Antibody variants against a BsuPI domain protein

The target was the intracellular proteinase inhibitor BsuPI domain-containing protein from Bacillaceae: MGLEAKLTYSESGPDSVMLHFVVENNSDASEMVTFRSGQRYDYILYRDGVRIEQFSEGKMFTMIYEEIMVEPGQELSFDIPLKDLQPGRHKVIVWLADSAWPGVRDRLEFDI

The starting antibody Fv, numbered sequentially along each chain, was: VH: EVTLKESGPALVKPTQTLTLTCTFSGFSLSTGGMGVGWIRQPPGKALEWLANIFYNDQKQYNPSLKNRLTISKDTSKNQVVLTMTNMDPVDTATYYCARLDNGTITVWGQGTMVTVSS VL: DIQMTQSPSSLSASVGDRVTITCLASEDISKLLAWYQQKPGKAPKLLIYAASNLQSGVPSRFSGSGSGTDYTLTISSLQPEDFATYYCQQMYYLPLTFGGGTKVEIK

Co-folded model of the target and the binder:
Amino acid sequence: MGLEAKLTYSESGPDSVMLHFVVENNSDASEMVTFRSGQRYDYILYRDGVRIEQFSEGKMFTMIYEEIMVEPGQELSFDIPLKDLQPGRHKVIVWLADSAWPGVRDRLEFDI
Amino acid sequence: EVTLKESGPALVKPTQTLTLTCTFSGFSLSTGGMGVGWIRQPPGKALEWLANIFYNDQKQYNPSLKNRLTISKDTSKNQVVLTMTNMDPVDTATYYCARLDNGTITVWGQGTMVTVSS
Amino acid sequence: DIQMTQSPSSLSASVGDRVTITCLASEDISKLLAWYQQKPGKAPKLLIYAASNLQSGVPSRFSGSGSGTDYTLTISSLQPEDFATYYCQQMYYLPLTFGGGTKVEIK
């Protein structure tokens, strides 16, 4: 239970938000994150209960391999733009693109 | 020393199929993480990625051209072949093959100029 | 597709000058960016990978920096052999895309 996620957002325009996805090591041991491609995160976006998109759909990430040691108290931060949003109640679920950390995810809701 | 060399015709007529061969040395396409890619550059213009093939026979194509491209390898000959159908004058460019090392383009061939005209 | 916008498209500089070239990605590419040098009539040569890692054999006057969408290649003291065209390329997802290039010329 070393890595924990927190998702927040800020308005970046009338039809857009910037999601702030932060993964922090809240343990006293170093934790390894392994990326087996260029992908760092994924998300699913809903509007008024209808699935709108998933970030990874239609993308073929590069074959970059990277291991990142996250020391106690350190964090990984990702700024995720959502653009061209239609009016409505949105829900987004975001998770880390490392299958060894399936619990590193968070969600939030916002209105456009 | 890692080297790659492109070979094929310098002149192709519109509608014909272009076949380019990349012959390389100093690495093996059987080694994990290795790949070969193709990139072109029209005279005086920006670089455009075409296709990749990897040690495990995974293939990747530029979606804007995927109907026209086929990439294959012969690991025993240290060769990769790119086939591009239905050539047009806008396809006139220098064509490069390059080594990929875990997804990064690390070494480029010298390039071969292909002119498409009647 | 991720669009890469380089600026300036060309610049004139003297030997010894500090040169800065910028590359803007249309979306976050998480530092997955390479820089290449291309001299006239020659193939591109890798300078920098993963935004800031200097390729083996590349002089230390070259450096890369940036994050998110904004990236920079810096040549700290321009040398005669550095007059070339420089390209950035994103390594995040396909299609692999390149910037339009920056030509560095002798003043």

All structures and binding outcomes here are predictions, with no affinity measurements behind them.

Round 1 changed heavy-chain threonine 106 to isoleucine, light-chain tyrosine 93 to glutamate and light-chain leucine 94 to tyrosine. Thr106 had no stable contact, Tyr93 lay against target Lys59 and Phe61, and Leu94 packed against target Met60, sharing a backbone hydrogen bond with it. The combination was predicted to be neutral, so the start remained the parent sequence. Glu93 formed a salt bridge with target Lys59, and Tyr94 additionally reached target Phe61 and Thr62, without net benefit.

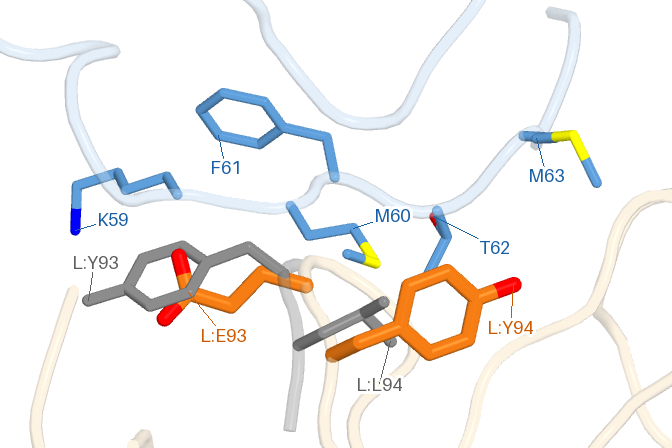
Light-chain tyrosine 93 to glutamate and leucine 94 to tyrosine, with old side chains gray, new ones orange and target Lys59 through Met63 blue. Dashes in these pictures mark polar contacts in a single prediction; a bond that most other predictions lack is treated as absent in the text.

Round 2 changed light-chain tyrosine 92 to aspartate. The tyrosine rested against target Gly38, Phe55 and Phe61 and paired its backbone with that of target Thr62. This mutation was predicted to be strongly deleterious. No reliable pose emerged, perhaps because a short, charged side chain suited these aromatic neighbors poorly.

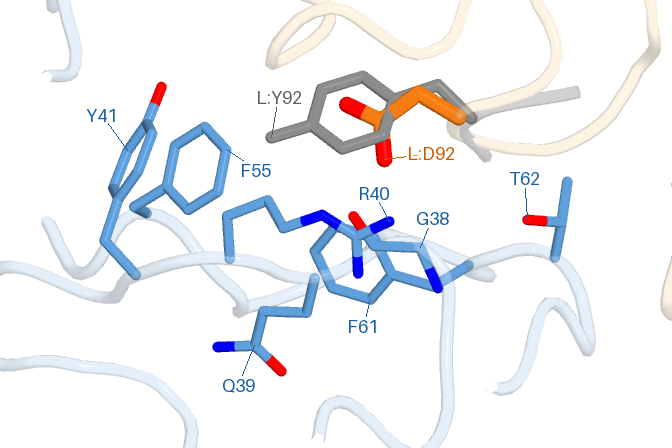
Light-chain tyrosine 92 to aspartate, with target Gly38, Phe55, Phe61 and Thr62.

Round 3 mutated light-chain leucine 32, which touched target Gly38, to tyrosine. A strongly deleterious effect was predicted. The antibody could not be placed with confidence, and the ring may have been too large to fit so near the target backbone.

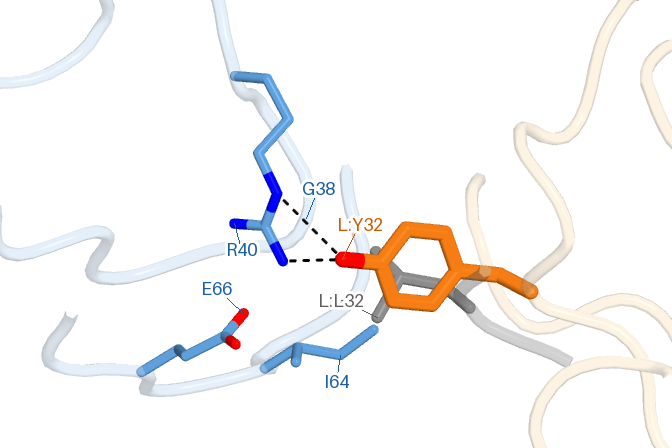
Light-chain leucine 32 to tyrosine, with target Gly38, Arg40 and Ile64.

Round 4 changed light-chain tyrosine 92, the partner of target Gly38, Phe55, Phe61 and Thr62, to alanine. It was predicted to be deleterious, though less so than aspartate. The pose was again uncertain. Since alanine adds no charge, losing the ring was probably costly in itself.

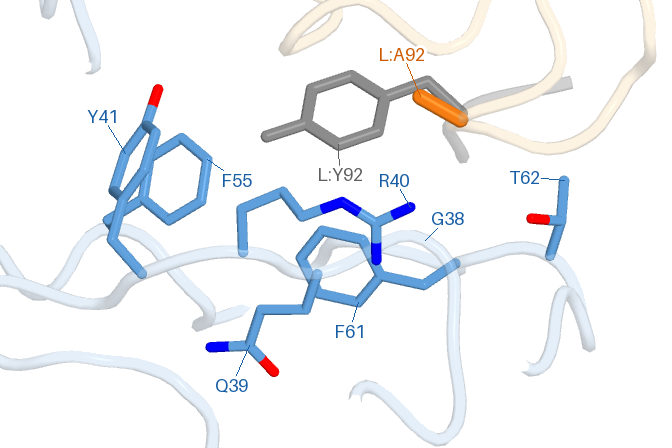
Light-chain tyrosine 92 to alanine, with target Gly38, Phe55 and Phe61.

Round 5 took heavy-chain glycine 103, which grazed target Met63 and Ile64, to isoleucine. The predicted effect was strongly deleterious. No dependable pose was found, possibly because the branched side chain crowded the target or restricted the antibody loop.

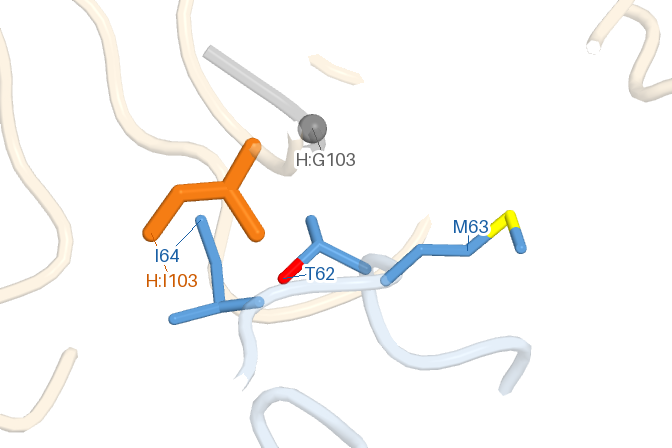
Heavy-chain glycine 103 to isoleucine, overlaid on the parent pose, with target Thr62, Met63 and Ile64.

Round 6 combined three light-chain mutations: aspartate 28 to lysine, leucine 32 to glutamate and methionine 91 to tyrosine. Asp28 skimmed target Tyr41 and Asp79, Leu32 met target Gly38, and Met91 packed against target Ile64 while its backbone hydrogen-bonded to target Thr62. Together they were predicted to be strongly deleterious. The pose was unreliable. Placing a charge at nonpolar position 32 was a plausible cause, though the round did not isolate it.

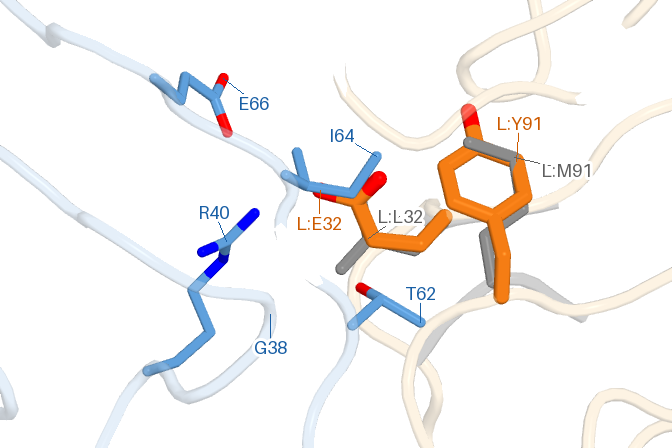
Light-chain methionine 91 to tyrosine and leucine 32 to glutamate, overlaid on the parent pose, with target Gly38, Thr62 and Ile64.

Round 7 changed heavy-chain glutamine 60 to serine, heavy-chain glycine 103 to lysine and light-chain aspartate 28 to glycine. The old residues touched the target only lightly: Gln60 at Phe61 and Met63, Gly103 at Met63 and Ile64, and Asp28 at Tyr41 and Asp79. The set was predicted to be deleterious. Lys103 merely brushed target Ile64, and heavy-chain Gln58 lost target Met63, suggesting that the long lysine shifted the fit.

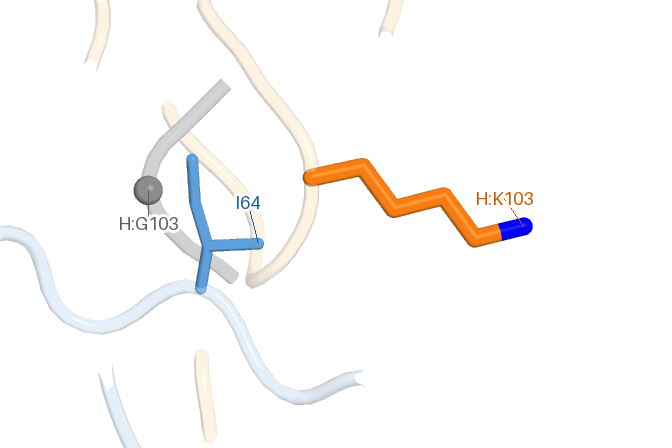
Heavy-chain glycine 103 to lysine beside target Ile64, with the parent overlaid on the new pose.

Round 8 mutated heavy-chain glycine 103, at the edge of target Met63 and Ile64, to phenylalanine. This was predicted to be deleterious. It gave no trustworthy pose, consistent with too little room there for bulky side chains.

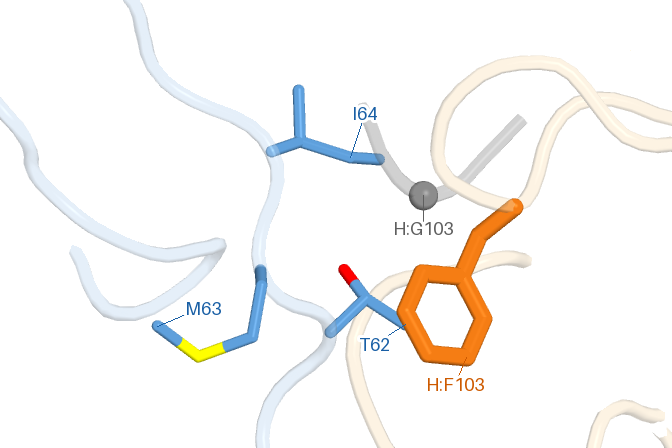
Heavy-chain glycine 103 to phenylalanine, with target Thr62, Met63 and Ile64.

Round 9 changed heavy-chain asparagine 102 to phenylalanine and light-chain methionine 91 to glutamine. Asn102 grazed target Met63 and Ile64, while Met91 contacted target Thr62 and Ile64. The prediction was neutral. Gln91 kept the backbone hydrogen bond but lost the Ile64 packing, and Phe102 made only glancing contacts. Either both changes mattered little or they offset each other.

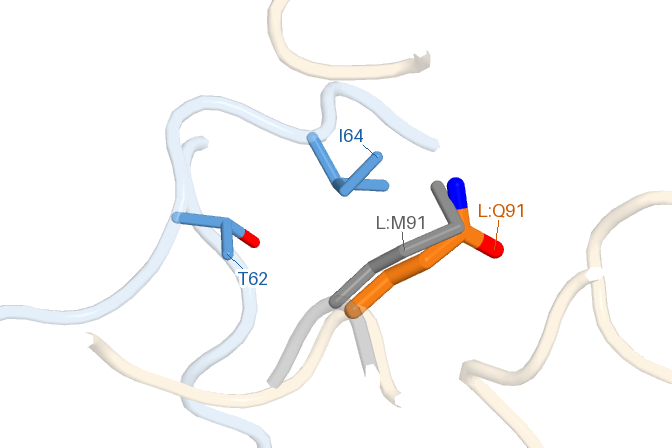
Light-chain methionine 91 to glutamine, with target Thr62 and Ile64.

Round 10 changed light-chain methionine 91, the neighbor of target Thr62 and Ile64, to tyrosine. Predicted to be strongly beneficial, this variant became the parent sequence. Tyr91 kept the same contacts, but heavy-chain Asn102 now packed against target Ile64 and hydrogen-bonded to the backbone of target Tyr65. The light-chain Ser26 backbone also bonded to target Lys83. The rigid ring may have helped seat the adjacent heavy-chain loop. In round 6, the accompanying mutations had apparently overridden this benefit.

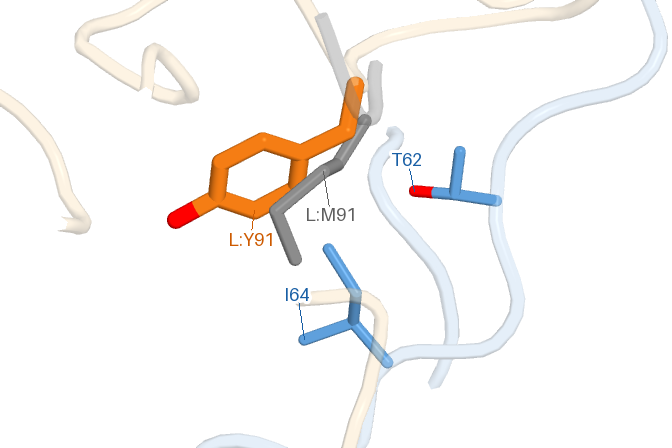
Light-chain methionine 91 to tyrosine, with target Thr62 and Ile64.

Round 11 changed heavy-chain glycine 103 to serine and light-chain leucine 94 to tyrosine. Gly103 scarcely met target Met63 and Ile64, while Leu94 held target Met60. The pair was predicted to be beneficial and was carried forward. Ser103 packed against target Thr62 and hydrogen-bonded to the backbone of target Met63, while Tyr94 retained Met60 and added target Phe61 and Thr62. Serine was probably small enough to fit where larger residues had not, although neither mutation was tested alone.

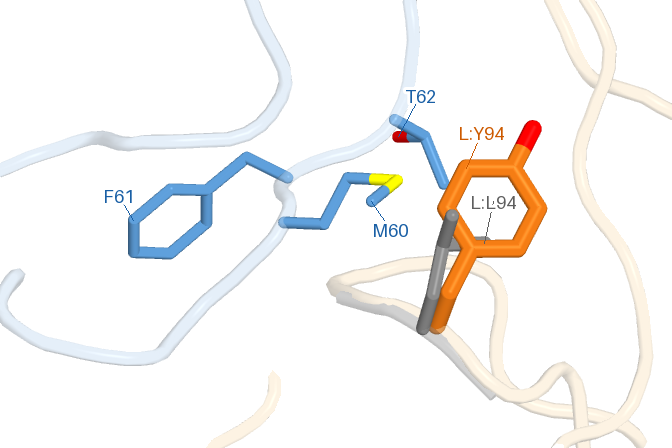
Light-chain leucine 94 to tyrosine, with target Met60, Phe61 and Thr62.

Round 12 changed heavy-chain phenylalanine 54 to leucine, heavy-chain asparagine 102 to serine and light-chain tyrosine 93 to glutamate. Phe54 touched target Met63, Asn102 engaged target Ile64 and Tyr65, and Tyr93 covered target Lys59 and Phe61. Against the new parent sequence, the result was predicted to be deleterious. Leu54 still reached Met63, but Ser102 lost the packing and hydrogen bond, and Glu93 traded its packing for a salt bridge to Lys59. That charge pair probably could not repay the losses.

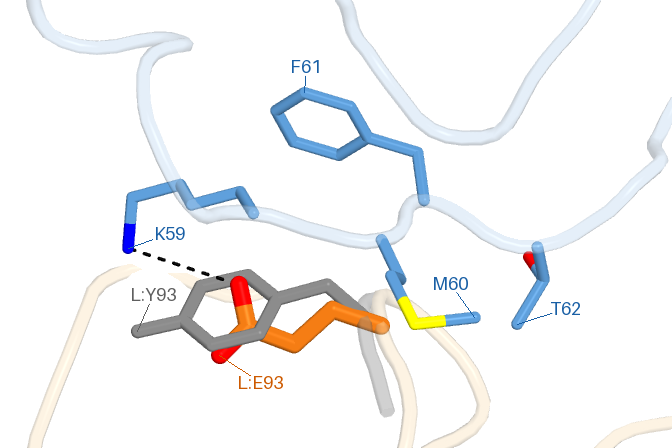
Light-chain tyrosine 93 to glutamate, with target Lys59 and Phe61.

Round 13 changed heavy-chain tyrosine 55 to tryptophan, light-chain aspartate 28 to tyrosine and light-chain serine 30 to tyrosine. Tyr55 brushed target Met63, Asp28 by now hydrogen-bonded to target Tyr41, and Ser30 lay against target Arg40. The mutations were predicted to be beneficial together and joined the parent sequence. Tyr28 packed against target strand residues Met18, Asp79 and Pro81. Tyr30 covered target Arg40 and Tyr41, hydrogen-bonding to Tyr41 and the Asp79 backbone. Trp55 stayed peripheral, and light-chain Ser26 lost its bond to target Lys83. The broader light-chain footprint likely helped, though no mutation could be credited individually.

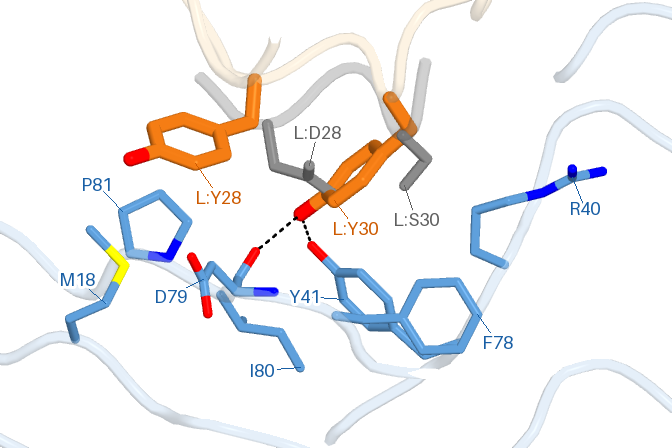
Light-chain aspartate 28 to tyrosine and serine 30 to tyrosine, with target Met18, Arg40, Tyr41, Asp79 and Pro81.

Round 14 mutated light-chain leucine 32, then touching target Gly38 and Ile64, to glycine. The change was predicted to be strongly deleterious. Gly32 hardly reached Ile64, heavy-chain Asn102 lost its hold on target Ile64 and Tyr65, and heavy-chain Gln58 left target Met63. Leucine seemed to fill a space that glycine left empty and tyrosine overfilled.

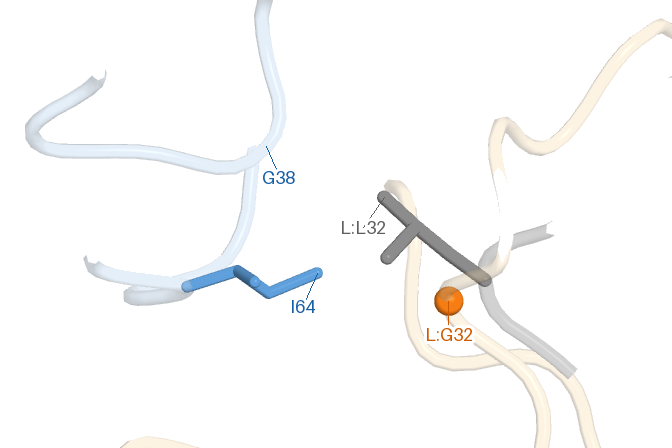
Light-chain leucine 32 to glycine, with target Gly38 and Ile64.

Round 15 changed heavy-chain asparagine 102 to valine, light-chain tyrosine 28 to valine and light-chain tyrosine 94 to phenylalanine. Asn102 contacted target Ile64 and Tyr65, Tyr28 covered target Met18, Asp79 and Pro81, and Tyr94 spanned target Met60 through Thr62. A strongly deleterious outcome was predicted. Phe94 preserved its contacts, whereas Val28 made no lasting ones, and Val102 packed against target Met63 and Ile64 without the Tyr65 hydrogen bond. The valines were therefore the likelier causes.

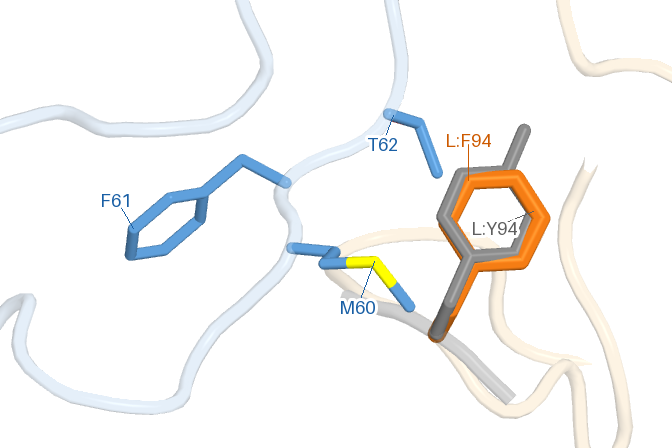
Light-chain tyrosine 94 to phenylalanine, with target Met60, Phe61 and Thr62.

The best design came from round 13 and carried heavy-chain Trp55 and Ser103 with light-chain Tyr28, Tyr30, Tyr91 and Tyr94. Together, these mutations were predicted to be strongly beneficial relative to the start, with a confidently modelled interface. Its sequence was: VH: EVTLKESGPALVKPTQTLTLTCTFSGFSLSTGGMGVGWIRQPPGKALEWLANIFWNDQKQYNPSLKNRLTISKDTSKNQVVLTMTNMDPVDTATYYCARLDNSTITVWGQGTMVTVSS VL: DIQMTQSPSSLSASVGDRVTITCLASEYIYKLLAWYQQKPGKAPKLLIYAASNLQSGVPSRFSGSGSGTDYTLTISSLQPEDFATYYCQQYYYYPLTFGGGTKVEIK

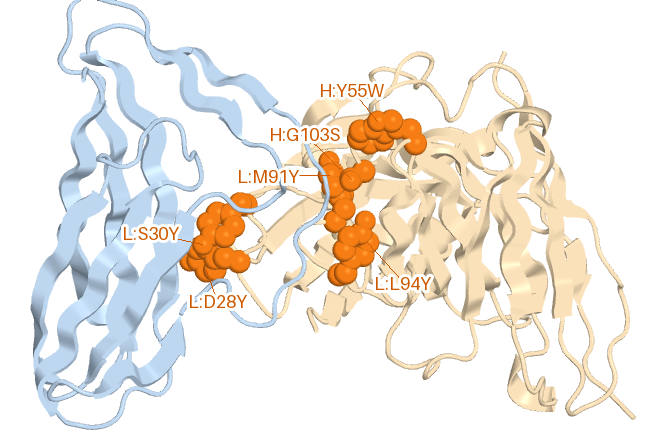
The final complex, with the target pale blue, the antibody pale orange and side chains differing from the start as orange spheres.

The predictions favored aromatic packing along the target loop from Lys59 to Tyr65, supplied by light-chain tyrosines 91 through 94 and supported by backbone hydrogen bonds. Single mutations argued most clearly for Tyr91, Tyr92 and the medium-sized, nonpolar Leu32 in the light chain. Grouped mutations favored light-chain tyrosines 28 and 30 reaching the target strands, and small, polar heavy-chain Asn102 and Ser103 bonding to the target backbone. Heavy-chain Phe54 and Gln58 added packing against target Met63. The predictions disfavored bulk at heavy-chain 103, ring removal at light-chain 92, a much larger or smaller residue at light-chain 32, and combinations that gave up the hydrogen bond from heavy-chain Asn102.